# Mutating a minibinder against a Crp/Fnr family regulator

The starting design is a helical minibinder of 94 residues with no reliably modeled position on its target, a Crp/Fnr family transcriptional regulator from Gammaproteobacteria.

Target sequence: MRPGRVGLIEWERATGDGMSETEESQASRTGQWLAALVGEEGMADEGWRLLARHGRRITAPAGACLFHVGEPCTHFVLVLAGTVRVQYVDEAGNEIVLYRVRAGETCILTTSCLLGDRCYPAEGFVETPLEAVLVPLAVFRRALASEAVRNYVFAAMSRRLVDLMLRIDELAFRRMDRRLAHYLLGQGKVVAATHQEIAVELGTAREVVSRLLKDFERRGWVSLGRGRIEVRERAALEDLACD

Starting binder: MEREEEKERRGEERRERFEKKDERLDIEKLYLIKLLRILAEFNYQLFFEVTSSEEERERFKRKFERFPKRTPELDYREALIRFLKFIAEFFRKR

A model of the two together, with the target as the first chain:
């Protein structure tokens, strides 16, 4: 654990001590968050009631770390307000944002907690002031006997998997547009190459190059003609390639 | 001559920035694909853990074994689609 950072277990303890709440006030607030999420009809479900009974509300300021890489997963986390930025931090301290968890969402890394002995593969950084509900892993496992709770969890996981796929697609597309820009900058003002020849050079499909060139033309950065590509806005291509 | 040297220096700086950013984006993509695969494996284990009948477990195992495991970078969209189909079949079929 990094010096000066606290995990979910420590956040639960610190938050509880820092703000005095009665057991009645805590229970009422926990039930209210659940009713807002699943409605009064959902509150009849035994699994959801179990989560409401044992869930503990926490708050955390921006800049806090909700969980660290390698920390054991001990709680199911549901965000009520604020944003948690899930990120990888390499040995040099470079941060790579993976995704964000916002109000009404759960952290999908909770599945590690369900399987025991698993640890977080990334860290959760509190980006804006956080309010969340923490549920002990054992309680969460019992709640999964409920089909309604299972459906909620799998829907949340499915949404996150789609978000990651879109993020990966964005990175792949953005990388290829940068590579195309870099290629064009190295060729001179007028590029006399076919889209296929460029695709071979970039290691991609001709259709991808054609799509990117049409996008560049739409933006006014290039002018497309028969077997020719004229660079119209060199500075724009330079910004893209170096951004 | 001084102008040409400054011009070459700026060009070298631009190439270095491009190469560093390109490497960064490639690393980010590879890590996201690794995370996607980790999450898909976690979802498999979650389904296995919450499925109580041995028949359902064996059925799920057979379908999951057809899930691509070896080339996380290749066809990540297809891998995700196949995984979502496994989840859908698990929910719908008993």
């Amino acid at each position: 654990m990094r010096p000066g950072r606290v995990g979910l277990i420590e956040w639960e303890r610190a938050t509880g001590d820092g703000m005095s709440e009665t057991e009645e006030s805590q229970a009422s607030r926990t039930g209210q968050w659940l009713a807002a999420l699943v409605g009064e009809e959902g509150m009849a479900d035994e699994g959801w009631r179990l989560l409401a009974r044992h869930g503990r509300r926490i708050t955390a300021p921006a800049g806090a770390c909700l969980f660290h890489v390698g920390e054991p997963c001990t709680h199911f986390v549901l965000v009520l307000a604020g944003t948690v930025r899930v990120q990888y931090v390499d040995e040099a301290g470079n941060e790579i944002v993976l995704y964000r968890v916002r109000a009404g969402e759960t952290c999908i890394l909770t599945t590690s907690c369900l399987l025991g002995d698993r640890c977080y593969p990334a860290e959760g950084f509190v980006e804006t002031p956080l309010e969340a509900v923490l549920v002990p892993l054992a309680v969460f496992r019992r709640a999964l006997a409920s089909e309604a709770v299972r459906n909620y969890v799998f829907a949340a996981m499915s949404r996150r998997l789609v978000d990651l796929m879109l993020r990966i697609d964005e990175l792949a597309f953005r990388r290829m547009d940068r590579r195309l820009a870099h290629y064009l900058l190295g060729q001179g003002k007028v590029v006399a190459a076919t889209h296929q020849e460029i695709a071979v050079e970039l290691g991609t499909a001709r259709e991808v190059v054609s799509r990117l060139l049409k996008d560049f033309e739409r933006r006014g950065w290039v002018s497309l003609g028969r077997g020719r590509i004229e660079v119209r806005e060199r500075a724009a291509l330079e910004d893209l390639a170096c951004d | 001559m001084e102008r040409e040297e400054e011009k070459e220096r700026r060009g070298e700086e631009r190439r270095e920035r491009f190469e560093k950013k390109d490497e960064r984006l490639d690393i980010e993509k590879l890590y996201l694909i690794k995370l996607l695969r980790i999450l898909a494996e976690f979802n498999y284990q979650l389904f296995f853990e919450v499925t109580s009948s041995e028949e359902e477990r064996e059925r799920f195992k057979r379908k999951f074994e057809r899930f691509p495991k070896r080339t996380p970078e290749l066809d990540y969209r297809e891998a995700l689609i196949r995984f979502l189909k496994f989840i859908a079949e698990f929910f719908r079929k008993r």

All structures and binding effects here are computed, and none has been tested by experiment.

## K21Y + L80F + F91V

True or false: changing K21 in binder helix 1, with L80 and F91 in helix 3, boosts affinity. False; predicted affinity goes down. Neither version settles on the target, so no contacts explain why.

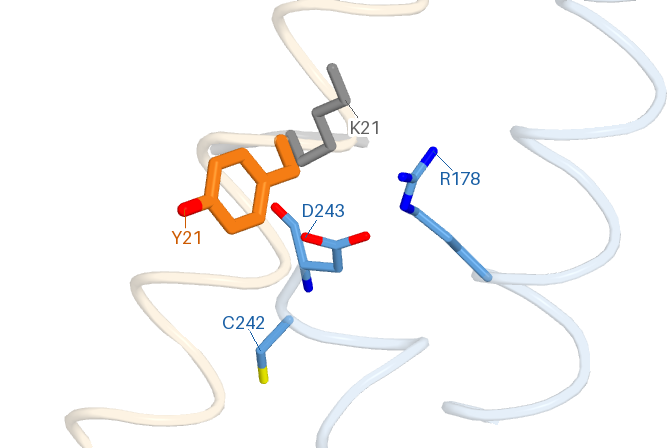
K21Y, with the old side chain gray, the new one orange, and target R178, C242 and D243 blue. Dashes in these pictures mark polar contacts in a single prediction; the discussion ignores those that don't recur across predictions.

## D26S + A40Q

Which direction does affinity move when helix 1 loses an acid and gains a glutamine? It is predicted to stay put. Placement remains uncertain, and the start stays the running best.

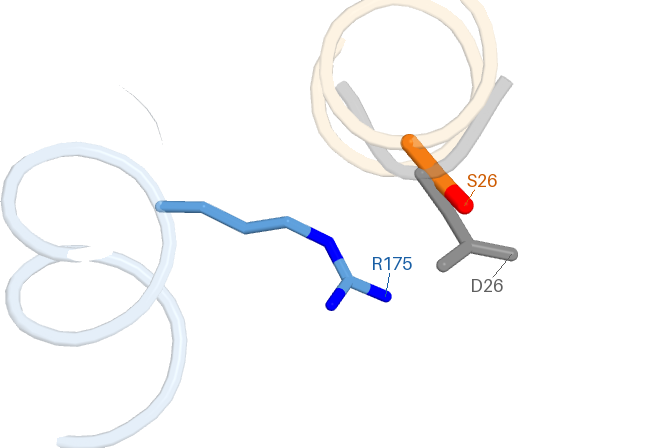
D26S with target R175.

## R15L + E28S + N43H

Does this candidate, which removes two charges from helix 1 and adds a histidine, outperform the running best? No, it is predicted to underperform, again without a dependable interface to interpret.

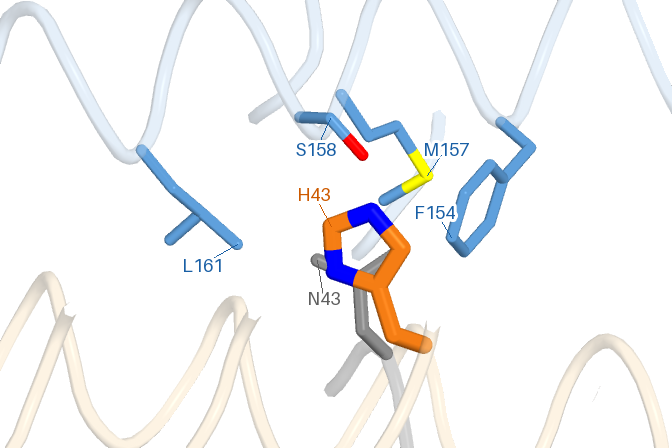
N43H with target F154, M157, S158 and L161.

## F18I + F47L + F91Y

Imagine making two phenylalanines in helix 1 aliphatic and adding a hydroxyl to one in helix 3. How would affinity compare? It is computed to be lower, with the binding position still unresolved.

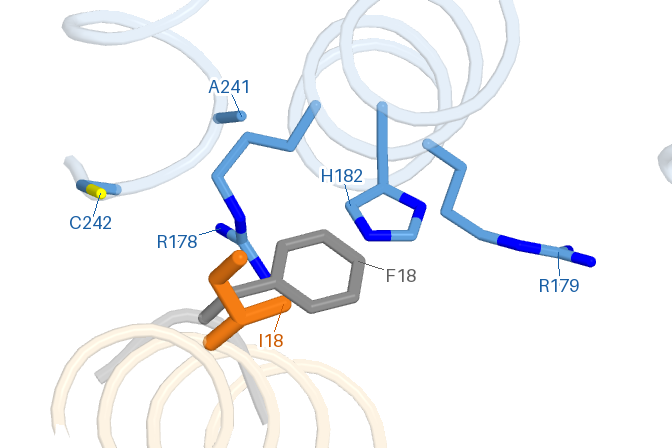
F18I with target R178, R179, H182 and A241.

## F18V + Y76A

Is binding lower or higher after helices 1 and 3 each lose an aromatic ring? Lower, by prediction, and no trustworthy contacts offer a reason.

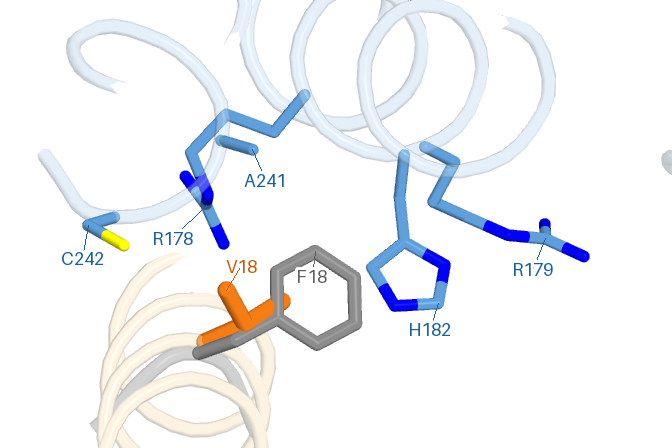
F18V with target R178, R179, H182 and A241.

## Y31I + L35F

True or false: removing a ring at binder position 31 and adding one a helical turn later raises affinity. True, predicted affinity goes up, and both mutations are kept.

The binder now takes a definite position. Its I31 rests against target Y88 and I96, while its F35 meets target L98, Y99, L109 and L164. This largely hydrophobic surface plausibly anchors helix 1, though neither mutation can be credited alone.

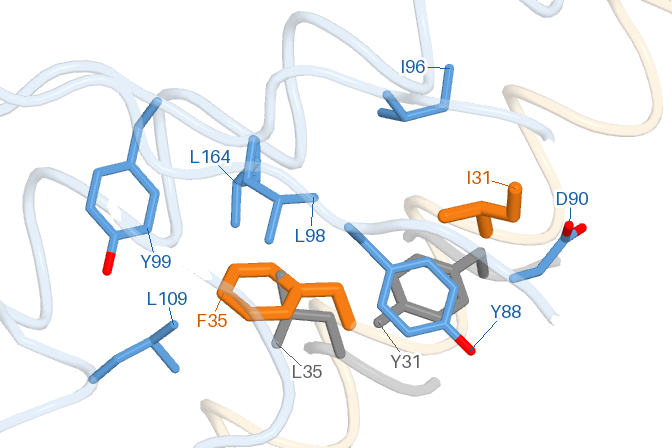
Y31I + L35F with target Y88, I96, L98, Y99, L109 and L164.

## F18Y + F35M

Binder F18 lies against target R178, R179, H182 and A241, and binder F35 occupies the hydrophobic patch just described. Which way does affinity move when both change? Downward, in the prediction.

The defined placement disappears. The hydroxyl may fit poorly, or flexible methionine may fill the patch less well than a ring.

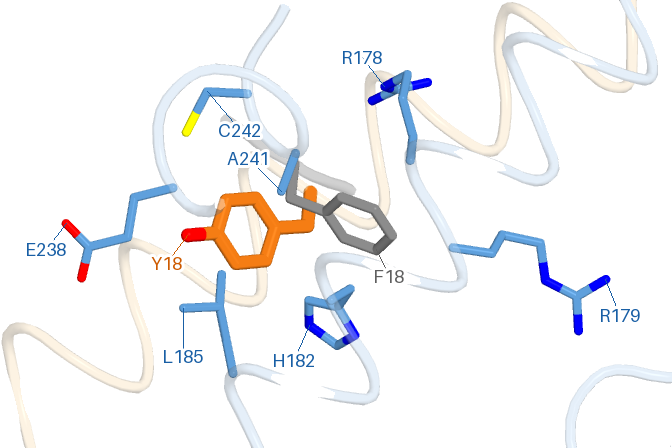
F18Y with target R178, R179, H182 and A241.

## K29I + E49R

Binder K29 touches target I168 and A172, close to the target's positive R175. Binder E49 forms a salt bridge with target R141. Does replacing both beat the running best? Yes, predicted binding improves, and both mutations carry forward.

Binder I29 contacts target L171, A172 and R175, probably relieving repulsion while adding hydrophobic packing. Binder R49 hydrogen bonds to the backbone of target L115, despite sitting near the like charge of target R141. Binder D26 also gains a salt bridge to target R179, while binder D22 loses one to target R175.

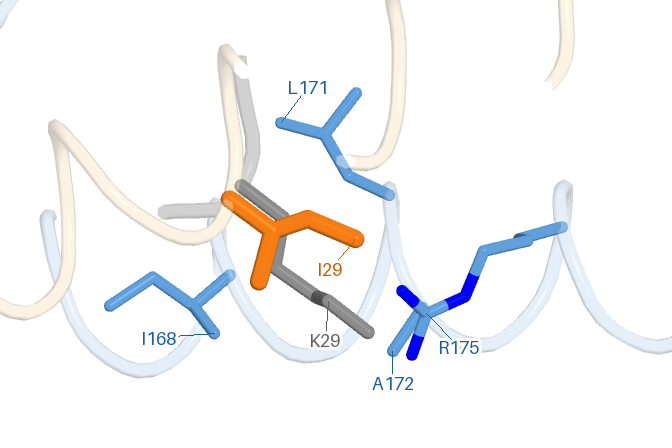
K29I with target I168, L171, A172 and R175.

## R17Y + L46S + R77K

Binder R17 grazes target R178 and C242, binder L46 contacts target L115, F154 and M157, and binder R77 pairs with target D169. How would a version with all three replaced compare? Its predicted affinity is lower.

Binder Y17 meets target C242 and binder K77 keeps the salt bridge, but the serine reaches only target L115. Lost hydrophobic coverage is a likely cost.

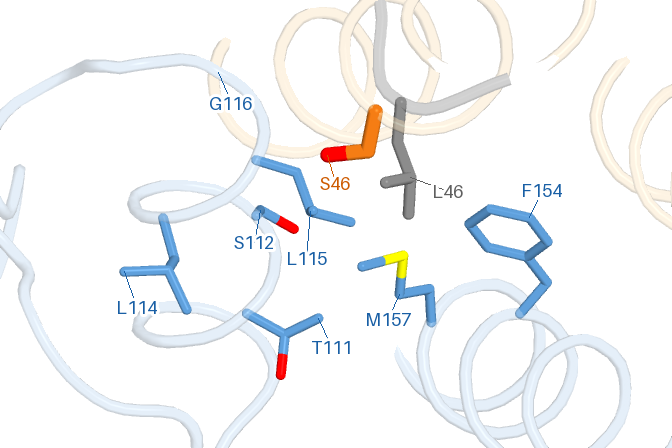
L46S with target L115, F154 and M157.

## L80G + F91H

In binder helix 3, L80 touches target M165 and F91 touches target F154. Is binding lower or higher after these mutations? Neither; it is predicted to be essentially the same, and neither is kept.

Histidine preserves the ring contact. Glycine mostly lets go of target M165, but binder L36 picks it up, perhaps compensating.

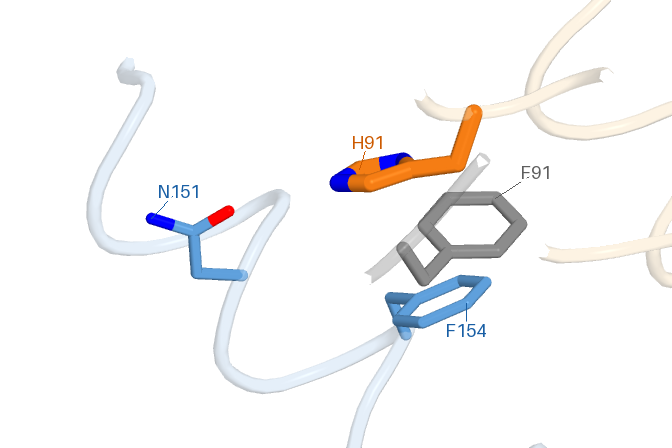
F91H with target N151 and F154, the old binder laid onto the new pose.

## D26E + L84W

Binder D26 bridges target R175 and R179, while binder L84 lies against target L161 and M165. True or false: enlarging both boosts affinity. False; predicted affinity stays level, and the running best stands.

Glutamate keeps only the bridge to target R175, and tryptophan finds no stable contact. A new salt bridge from binder D22 to target R175 may offset the losses.

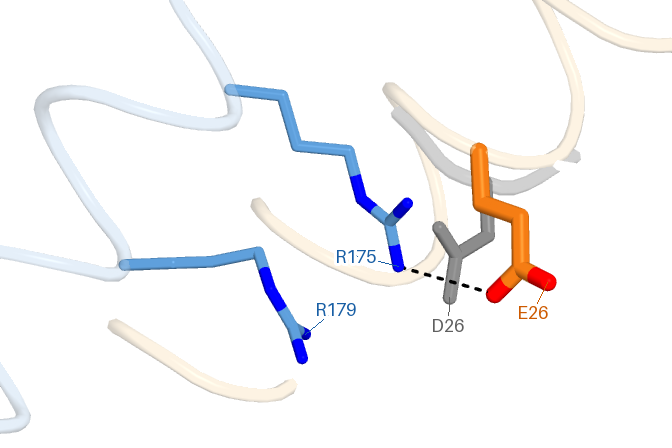
D26E with target R175 and R179.

## F35Q + L39Y + F83I

Binder F35 sits in its hydrophobic patch, binder L39 contacts target I108 and L161, and binder F83 brushes that same leucine. Where does affinity go when all three change? Sharply downward, by prediction.

The binder no longer docks reliably. Putting polar glutamine and bulky tyrosine against a greasy surface may be responsible.

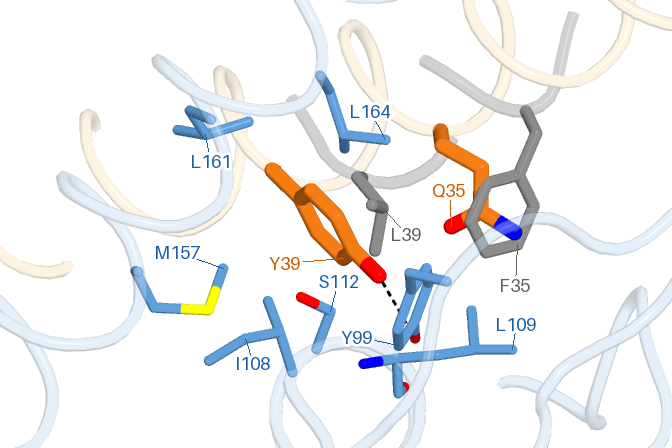
F35Q + L39Y with target Y99, I108, L109, L161 and L164.

## K21N + I29Q + L39F

Binder K21 touches target R178, binder I29 covers target L171, A172 and R175, and binder L39 meets target I108 and L161. Does this candidate outperform the running best? No, it is expected to bind less well.

Binder F39 reaches further, to target Y99, L109 and L164, but binder N21 makes only glancing contacts. Binder Q29 hydrogen bonds to target R175 and loses target A172. Those losses may outweigh the ring's added reach.

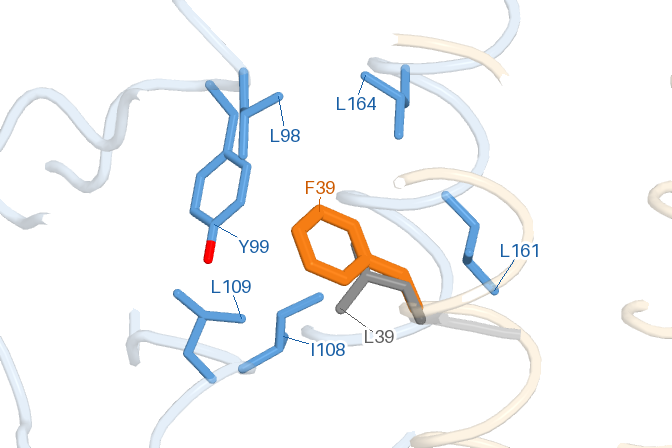
L39F with target Y99, I108, L109, L161 and L164.

## R17Y + D22L + L39H

Imagine changing the binder's peripheral R17, its D22, paired with target R179, and its L39, beside target I108 and L161. How would affinity compare? It is predicted to be roughly unchanged, so nothing is kept.

Leucine still touches target R179, without the salt bridge. New hydrogen bonds may compensate, from binder H39 to target Y99 and from binder Y17 to the backbone of target C242.

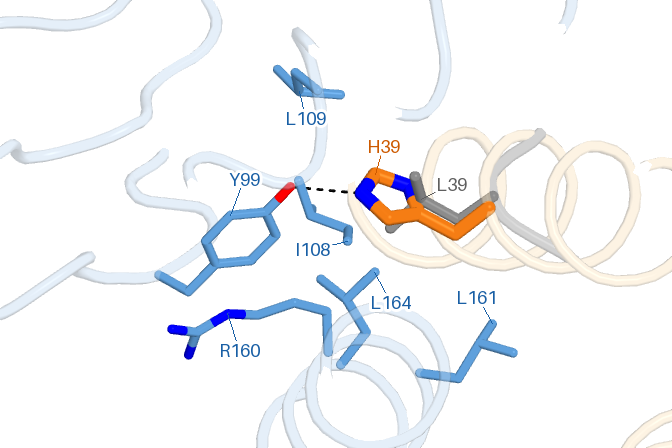
L39H with target Y99, I108, L161 and L164.

## R15Q + D22N

Binder R15 skims target H182, and binder D22 pairs with target R179. Is binding lower or higher with both neutralized? Far lower in the prediction, and the placement becomes uncertain.

The previous candidate lost the same acid without an overall penalty, so the salt bridge alone does not explain this drop.

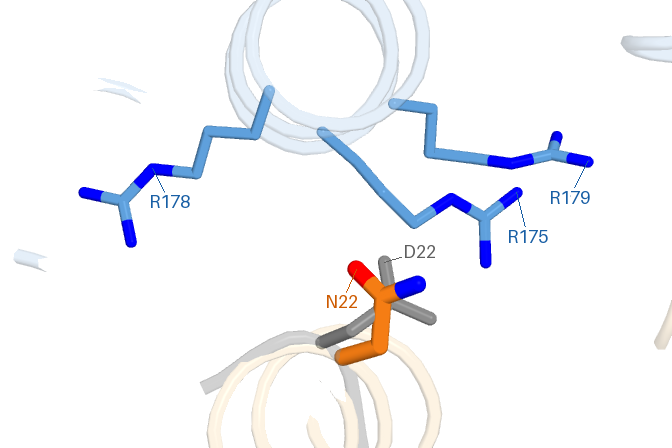
D22N with target R175, R178 and R179.

## N43M + Q45E + R49H

Binder N43 contacts target M157 and L161, binder Q45 has no consistent partner, and binder R49 bonds to the backbone of target L115. True or false: replacing all three boosts affinity. True, predicted affinity rises greatly, making this the running best.

Binder M43 lies against target F154, M157 and S158, and binder E45 touches target L115 and forms a salt bridge with target R118. Binder H49 gives up the hydrogen bond but removes a positive charge near target R141. Better hydrophobic and charge matching probably both contribute.

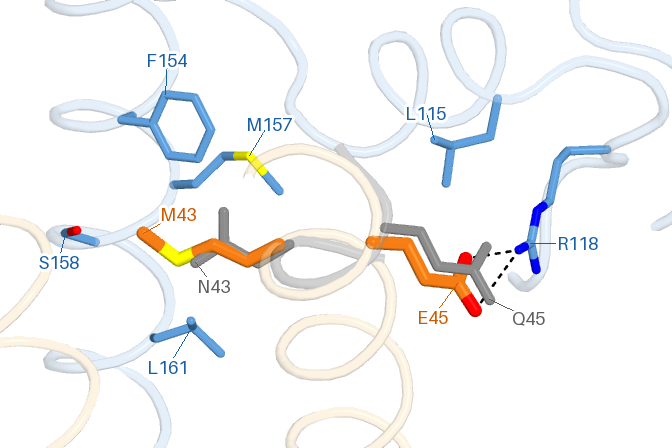
N43M + Q45E with target L115, R118, F154, M157 and S158.

## L32R + F91Q + R94L

Binder L32 contacts target R167 and I168, binder F91 meets target R150, N151 and F154, and the binder's terminal R94 grazes target E147. Which direction does affinity move? Nowhere, by prediction, and the running best stays.

Binder R32 and Q91 hydrogen bond to the backbones of target V97 and N151, respectively, and binder L94 rests on target E147. Repulsion from target R167, which loses its salt bridge to binder E28, may cancel these gains.

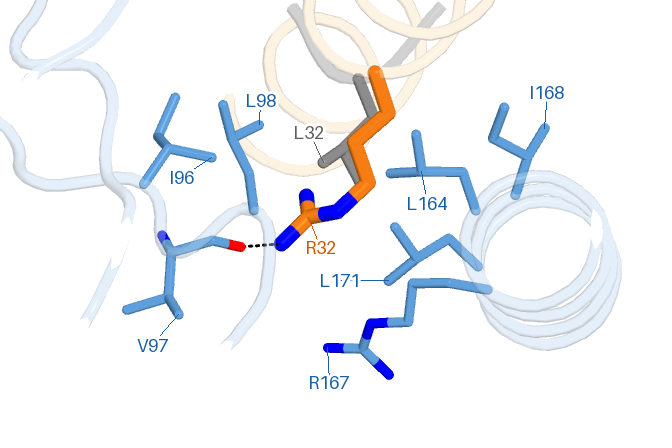
L32R with target V97, R167, I168 and L171.

## F18K + I33E + F47I

Binder F18 sits among target R178, R179, H182 and A241, binder I33 touches target I168, and binder F47 touches target F154. Does this candidate outperform the running best? No, its predicted binding is far weaker.

Binder E33 and I47 keep their partners, but the lysine makes little contact, and binder D22 and D26 lose their bridges to target R179. A positive charge among arginines and an acid against isoleucine are both plausible penalties.

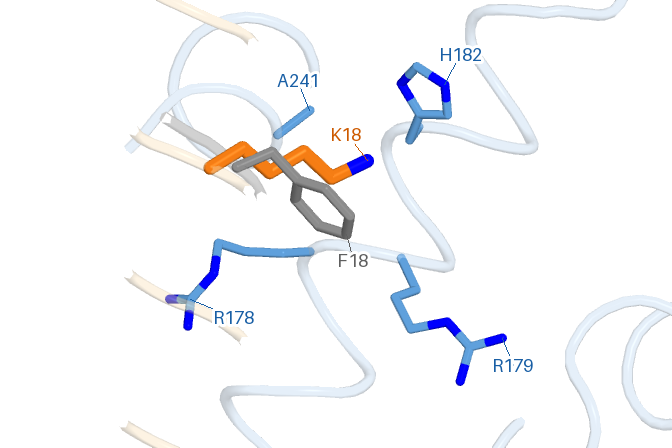
F18K with target R178, R179, H182 and A241.

## Y31I + L35F + K29I + N43M + Q45E + E49H

The best design overall carries these mutations, with position 49 reaching histidine by way of arginine. It has a confidently modeled interface and is predicted to bind far better than the start.

Final binder: MEREEEKERRGEERRERFEKKDERLDIEILILIKFLRILAEFMYELFFHVTSSEEERERFKRKFERFPKRTPELDYREALIRFLKFIAEFFRKR

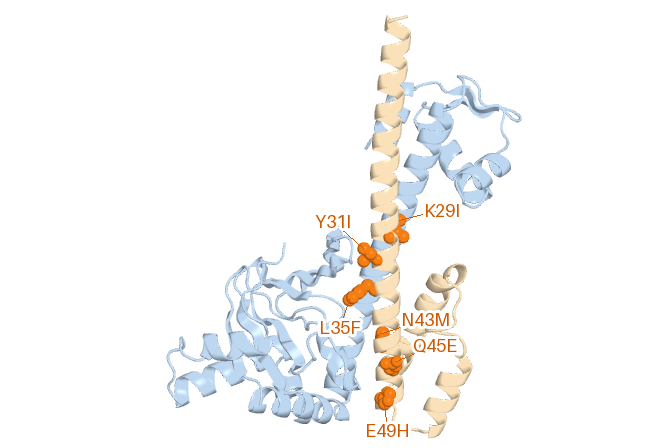
The whole final complex, with the target pale blue, the binder pale orange and side chains that differ from the start as orange spheres.

The predictions favor a long hydrophobic face on binder helix 1: I29 beside target L171 and A172, I31 on target Y88 and I96, aromatic F35 against target L98, Y99, L109 and L164, and M43 and L46 at target F154. They also favor phenylalanine at binder position 18, since every candidate replacing it fares worse, though always alongside other mutations.

Around that face, the favored design answers target arginines with acids: binder D22 and D26 at target R179, binder E28 at target R167, and binder E45 at target R118. Binder positions 80, 84 and 91 in helix 3 appear more forgiving.

Because the mutations come in groups, what to avoid is an inference: positive charges at binder positions 18, 29 and 49, polar side chains at 29, 35 and 46, and loss of the ring at 35.